# Side-chain replacements in a minibinder against a Flavobacterium DUF4625 protein

The starting design is a 71-residue minibinder that lays its third strand alongside a strand of its target, a DUF4625 domain-containing protein from Flavobacterium.

Target sequence: MKRRMKNFIIILSMFFALNSCTVGSDSDREFILLPVEEVEMPPSYTVGNLSIIKIKYKRPTDCHIFNGFFTNYESSNIYNKVVAIRTVKLNNSNCLADESMFTVDYEFKPTEPGTYTFKFWLGPDANGTDQYETHEVEVL

Starting design: GKLTVDAERYKDFVYFIIRYQGKTIEFAHELDEDGFSITYSLKDGVYGVTFTLLDKENPAEYFEAKVEKIQ

Folding the sequences together gives this model.
């Protein structure tokens, strides 16, 4: 098994400002959140049907490996989705800066009709305030 | 289309490089989870690739991967 080994550039922003700063209960798990670069929303949504929302992101180095999506854990409100890219950073001496855009699929299969609000995290602005790209979709 | 998977353990994760139909997805999976699924959105449909860990002490060598068209 081989993994590409490259030189690295460390990106300063480790701060994520979703309302929950804690990822899981285990302190030995380190996740690095990355902002969403682009999102492609399907044109229609139906209860019980799988919709694929295509999400693009950039990673600081080729050692930032996708680990799914971080979302807010306000579980009682299924209509509000906050979404960020969750990665694991592999620590080695040869991580290289990565200029590529990656596309990953967000799977959305709603069980209830109604208006859903997606907030895709764009990272903090210059003042450290989280920014979002907001999309409302109607599920029939 | 041929599914190709490279895997390597990293601490509490298994790092996968997954290639299907000319597309590559890299994924870090937690060892305390039994498996995961990813999708490939291709021109002819959406395919799900489901991974199951079979031996958490040797996760890079003992896993199952299945491809299924889901749309």
């Amino acid at each position: 098994m081989k993994r590409r080994m490259k030189n690295f550039i460390i990106i300063l922003s480790m701060f994520f400002a979703l309302n929950s700063c804690t990822v899981g209960s285990d302190s030995d798990r380190e996740f690095i959140l990355l902002p969403v670069e682009e999102v492609e929303m399907p044109p229609s949504y139906t209860v019980g049907n799988l919709s694929i929302i295509k999400i693009k992101y950039k990673r600081p180095t080729d050692c930032h490996i996708f680990n799914g999506f971080f979302t807010n854990y306000e579980s009682s409100n299924i209509y509000n989705k906050v979404v960020a890219i969750r990665t694991v950073k592999l620590n080695n001496s040869n991580c290289l800066a990565d200029e590529s855009m990656f596309t990953v699929d967000y799977e959305f299969k709603p069980t209830e009709p109604g208006t859903y609000t997606f907030k895709f995290w764009l990272g903090p602005d210059a003042n450290g305030t989280d920014q979002y790209e907001t999309h409302e979709v109607e599920v029939l | 289309g041929k599914l190709t998977v490279d895997a390597e353990r990293y601490k509490d994760f298994v790092y996968f490089i997954i290639r299907y139909q000319g597309k590559t997805i890299e994924f870090a999976h937690e060892l305390d989870e039994d498996g995961f699924s990813i999708t490939y959105s291709l021109k002819d449909g959406v395919y799900g690739v489901t991974f199951t860990l079979l031996d958490k002490e040797n996760p890079a060598e003992y896993f199952e991967a299945k491809v299924e068209k889901i749309q």

Binder Ala28 pairs backbone to backbone with target Phe66. The binder's aromatic residues Tyr10, Phe13, Tyr15 and Phe27 cover a largely hydrophobic target surface that includes Ile65, Phe66, Val88 and Leu90, while binder Thr39 and Ser41 hydrogen-bond to target Asp105.

All structures and effects on binding are computed estimates, not measurements. Each design is made from, and compared with, the best one so far, called the reference.

## E30L

Binder Glu30 forms a salt bridge with target Arg86. Set against the starting design, E30L shows superior predicted binding and becomes the reference. Leu30 rests against target Arg29 and Phe31 in a shifted pose, suggesting that nonpolar packing is worth more here than the charge pair.

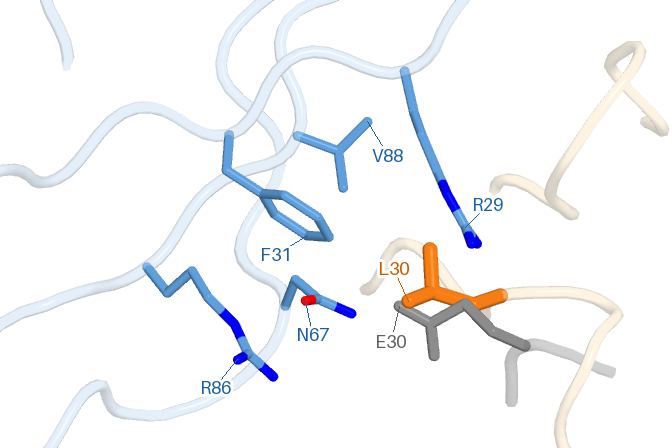
E30L near target Arg29, Phe31 and Arg86, with the old side chain gray, the new one orange and target residues blue. Each close-up shows one of several predicted models, with close polar atoms joined by dashes; the discussion ignores those that don't recur across predictions.

## Y15E

Binder Tyr15 lies against target Ile65. Y15E is predicted to perform far worse than the reference. No reliable binding pose emerges, plausibly because a carboxylate is costly to bury against a hydrophobic side chain.

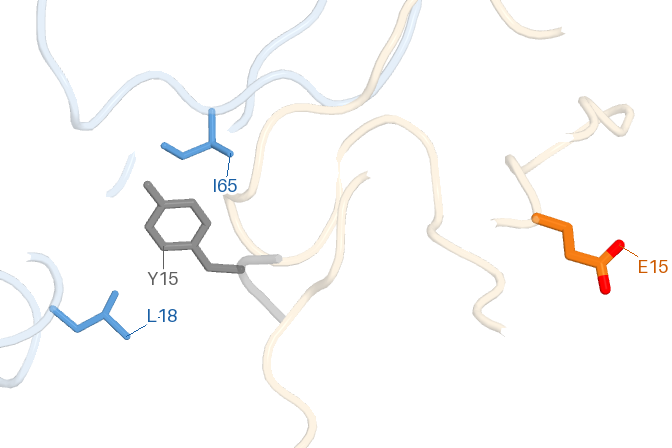
Y15E laid onto the reference pose, near target Leu18 and Ile65.

## F13L and F63Y

Binder Phe13 contacts target Val88 and Leu90, and binder Phe63 contacts target Met5. Relative to the reference, F13L with F63Y is expected to be highly detrimental. The binder's placement becomes uncertain. Either the lost ring or the added hydroxyl could be responsible.

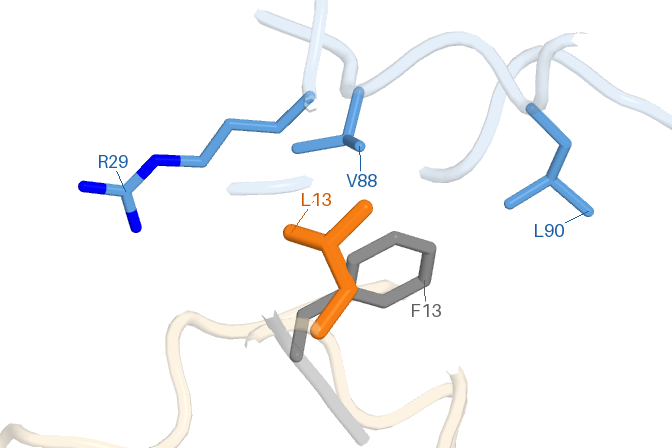
F13L laid onto the reference pose, near target Val88 and Leu90.

## A7L

Binder Ala7, in the first strand, only grazes target Asn7. The computed effect of A7L is strongly unfavorable. No dependable pose remains. Leucine may be too bulky, but so faint a contact does not explain the loss.

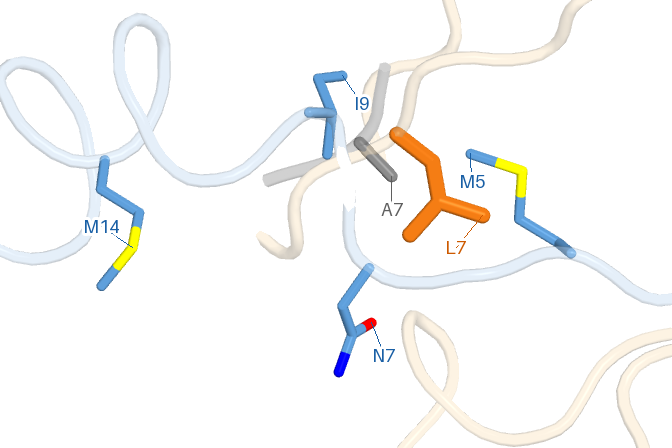
A7L near target Met5, Asn7, Ile9 and Met14.

## K11N

Binder Lys11 sits in a loop against target Asp26 and Ser27. With K11N, the design is predicted to bind about as tightly as the reference, which stays unchanged. Asn11 hydrogen-bonds to the backbone of target Asp26 and contacts Asp28, while binder Asp12 pairs with target Arg29 in a shifted pose. These polar contacts may only repay the cost of displacing water.

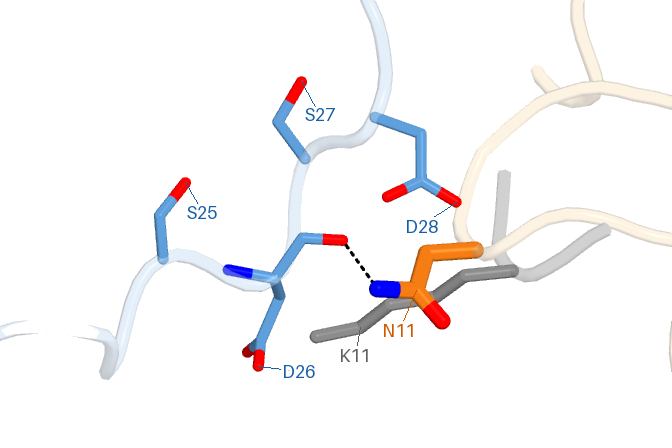
K11N beside target Ser25 through Asp28.

## Y10F

Binder Tyr10, in the first strand, leans on target Leu90. Compared with the reference, Y10F has far inferior modelled binding. The complex is no longer well defined. Only a hydroxyl is removed, which implies that it matters, although the reference's contacts do not show why.

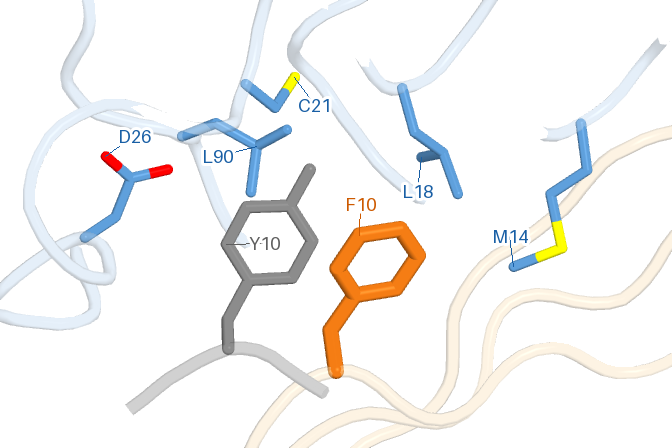
Y10F laid onto the reference pose, near target Leu18, Asp26 and Leu90.

## F27L

Binder Phe27, on the pairing strand, covers target Phe66 and Asn67. F27L is predicted to fare much worse than the reference. It yields no trustworthy pose, perhaps because leucine cannot supply the ring's broad, flat surface.

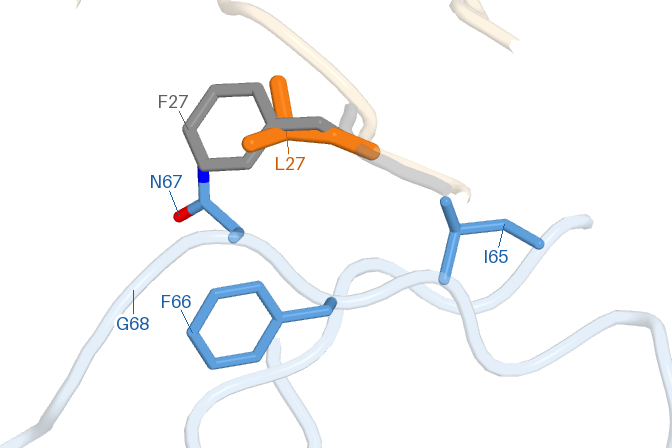
F27L laid onto the reference pose, near target Phe66 and Asn67.

## Y10S

This replacement shortens binder Tyr10, the neighbor of target Leu90. Y10S is expected to be very detrimental relative to the reference. The binder cannot be placed reliably. Taken with Y10F, this suggests that the position needs both the ring and the hydroxyl at its tip.

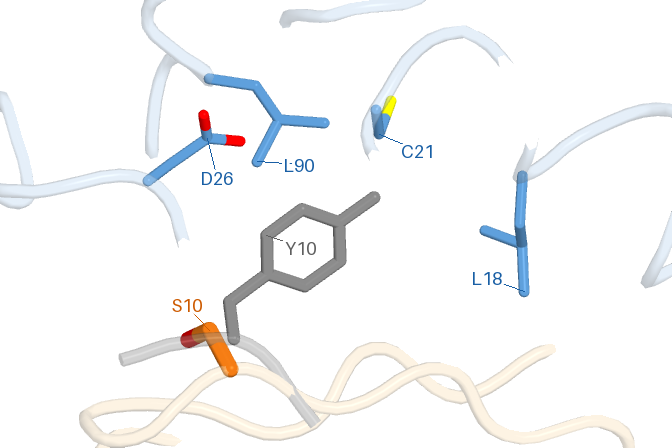
Y10S laid onto the reference pose, near target Leu18, Asp26 and Leu90.

## F27V

Valine replaces the binder's Phe27 ring over target Phe66 and Asn67. The predicted effect of F27V is strongly unfavorable. The pose is again unresolved. Valine suits strands well, so lost contact area is a likelier cause than backbone preference.

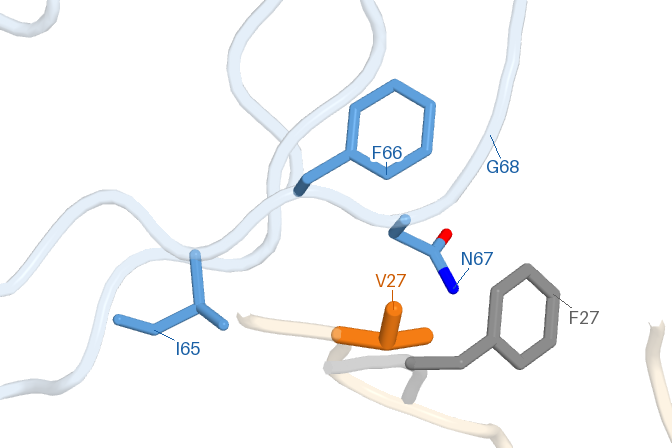
F27V near target Ile65 through Gly68.

## K11G and T39S

Binder Lys11 touches target Asp26 and Ser27, while binder Thr39 hydrogen-bonds to target Asp105 and lies against it and Glu107. With K11G and T39S, the design is predicted to bind more tightly than the reference, and both are carried forward.

Gly11 makes no lasting target contact, and Ser39 keeps the bond to Asp105. The pose shifts, and binder Asp12 gains a salt bridge to target Arg29, as it does without benefit in K11N. Glycine may ease the loop's turn, but this design cannot separate the two replacements.

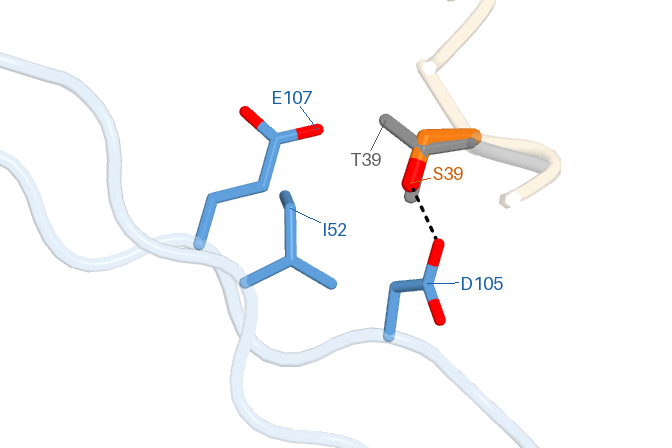
T39S near target Ile52, Asp105 and Glu107.

## Y10E and F27L

Binder Tyr10 meets target Leu90, and binder Phe27 meets target Phe66 and Asn67. Set against the reference, Y10E with F27L shows far inferior predicted binding. No convincing pose is found. F27L is damaging alone, so the share due to Y10E is unknown.

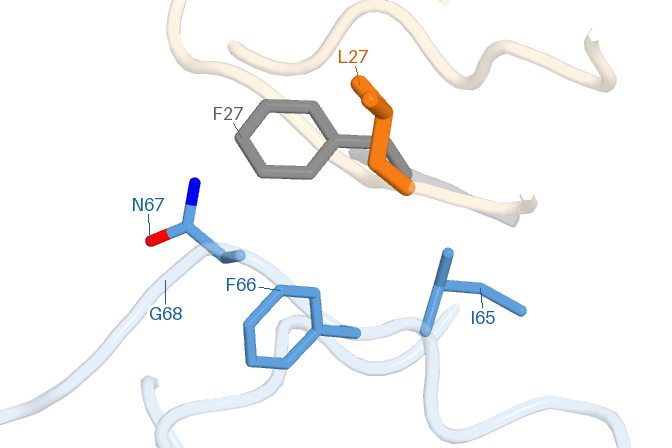
F27L laid onto the reference pose, beside target Ile65 through Gly68.

## G48R

Binder Gly48, in the fifth strand, has no persistent target contact. G48R is predicted to perform better than the reference and is retained. Arg48 forms a salt bridge with target Glu107, and binder Ser39 switches its hydrogen bond from Asp105 to that same glutamate. The gain probably comes from bringing a positive charge to this acidic patch.

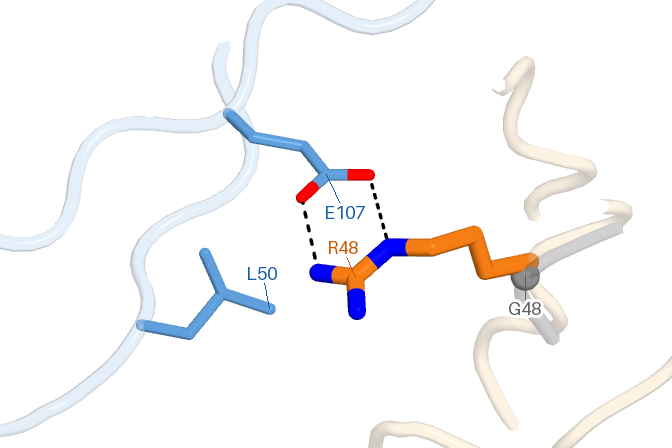
G48R near target Leu50 and Glu107.

## I25Q

Binder Ile25, in the third strand, does not consistently reach the target. Relative to the reference, I25Q is expected to be detrimental. Gln25 merely brushes target Thr103. In the shifted pose, binder Leu30 and Phe36 gain contacts, but binder Phe27 loses target Asn67 and binder Ala28 loses target Val88. Isoleucine may help hold the pairing strand in shape.

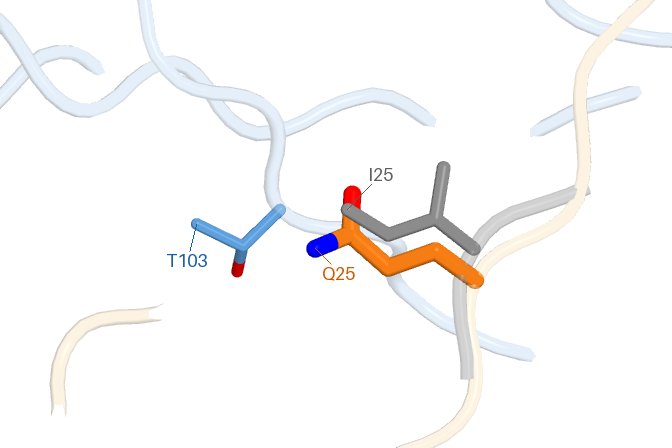
I25Q near target Thr103.

## G11K and I25Q

Neither binder Gly11 nor Ile25 steadily engages the target. The computed effect of G11K with I25Q is strongly unfavorable. The pose shifts, Lys11 skims target Ser25 through Asp28, Gln25 grazes target Thr103, and binder Ser41 loses a hydrogen bond to target Asp105. The loss exceeds that of I25Q alone, suggesting that glycine suits position 11 better than lysine in this background.

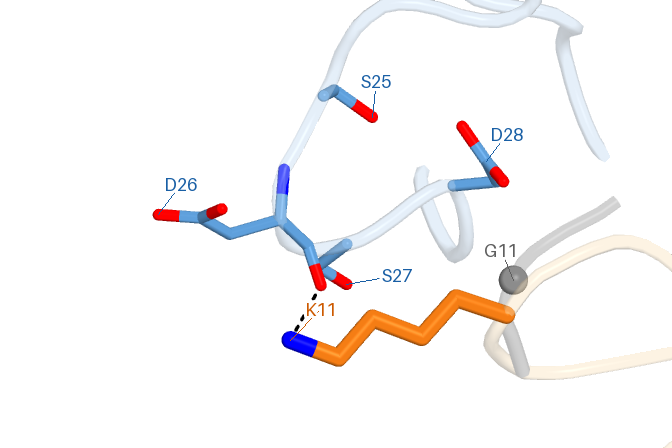
G11K near target Ser25 through Asp28, with the reference binder laid onto the new pose.

## F27I

Binder Phe27 spans target Phe66 and Asn67. With F27I, the design is predicted to bind more loosely than the reference. Ile27 keeps only the Phe66 contact in a shifted pose. Like leucine and valine, it appears unable to match the ring's coverage.

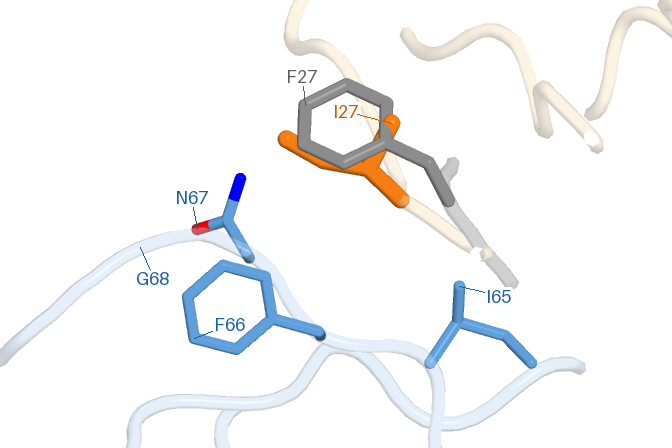
F27I near target Phe66 and Asn67.

## G11K and Y40L

Binder Gly11 has no stable target partner, and binder Tyr40 only grazes target Asp105. Compared with the reference, G11K with Y40L has inferior modelled binding. Lys11 hydrogen-bonds to the backbone of target Asp26 and touches Asp28, Leu40 remains peripheral, and binder Phe27 loses target Asn67. The result fits a preference for Gly11, though Y40L may contribute.

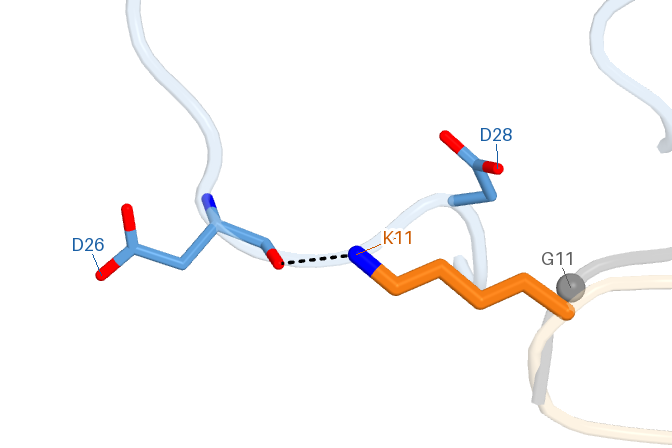
G11K near target Asp26 and Asp28.

## R48K

Binder Arg48 pairs with target Glu107. R48K is predicted to perform worse than the reference. Lys48 keeps the salt bridge, but the pose shifts. Since the charge is unchanged, arginine's longer reach and flat hydrogen-bonding group may make the difference.

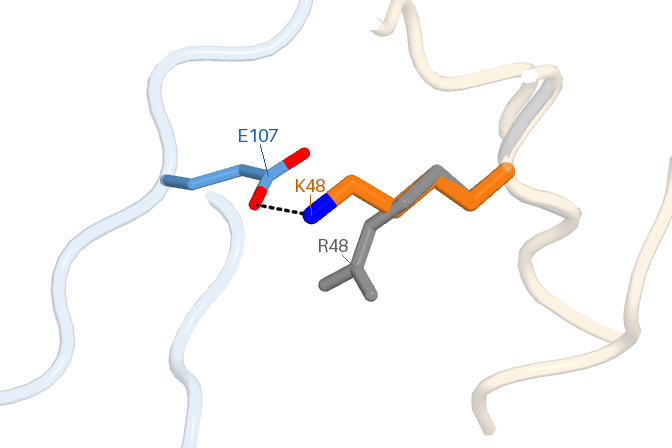
R48K near target Glu107, with the reference binder laid onto the new pose.

## Y15Q

Binder Tyr15 rests on target Ile65 and Leu90. Y15Q is expected to be detrimental relative to the reference. Gln15 reaches only Ile65 in a shifted pose. As with glutamate, a smaller polar side chain seems a poor match for this hydrophobic patch.

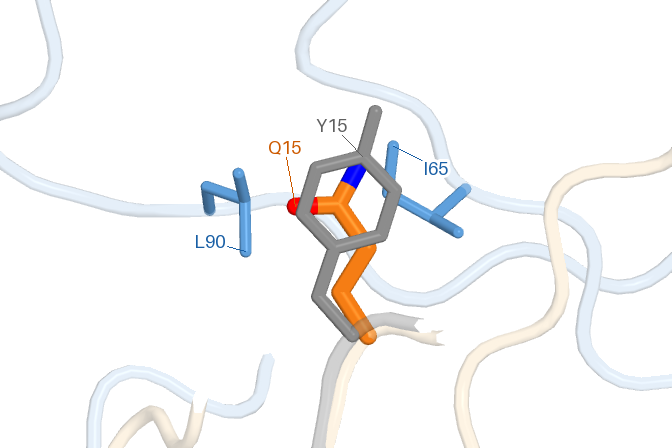
Y15Q near target Ile65 and Leu90.

## What the target wants from a binder

The best design carries K11G, E30L, T39S and G48R. Its predicted binding is far better than that of the start, and its interface is modelled with confidence.

Final design: GKLTVDAERYGDFVYFIIRYQGKTIEFAHLLDEDGFSISYSLKDGVYRVTFTLLDKENPAEYFEAKVEKIQ

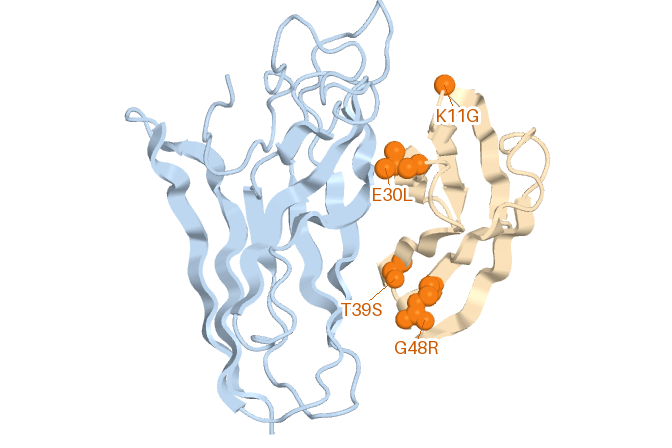
The final complex, with the target pale blue, the binder pale orange and side chains that differ from the start as orange spheres.

The predictions favor aromatic side chains around the backbone pairing of binder Ala28 with target Phe66. The binder does best with Phe27 over target Phe66 and Asn67, Tyr15 over Ile65 and Leu90, and Tyr10 against Leu90. Binder Phe13 also covers target Val88 and Leu90, though it is never varied alone. At position 30, leucine against target Phe31 is preferred to glutamate.

Opposite target Asp105 and Glu107, the predictions favor binder Arg48, accompanied by the hydroxyls of Ser39 and Ser41. They also favor Ile25 and, more tentatively, Gly11, neither of which makes a steady target contact. They disfavor aliphatic replacements at position 27, glutamate or glutamine at 15, loss of either ring or hydroxyl at 10, leucine at 7, glutamine at 25, and lysine in place of Arg48.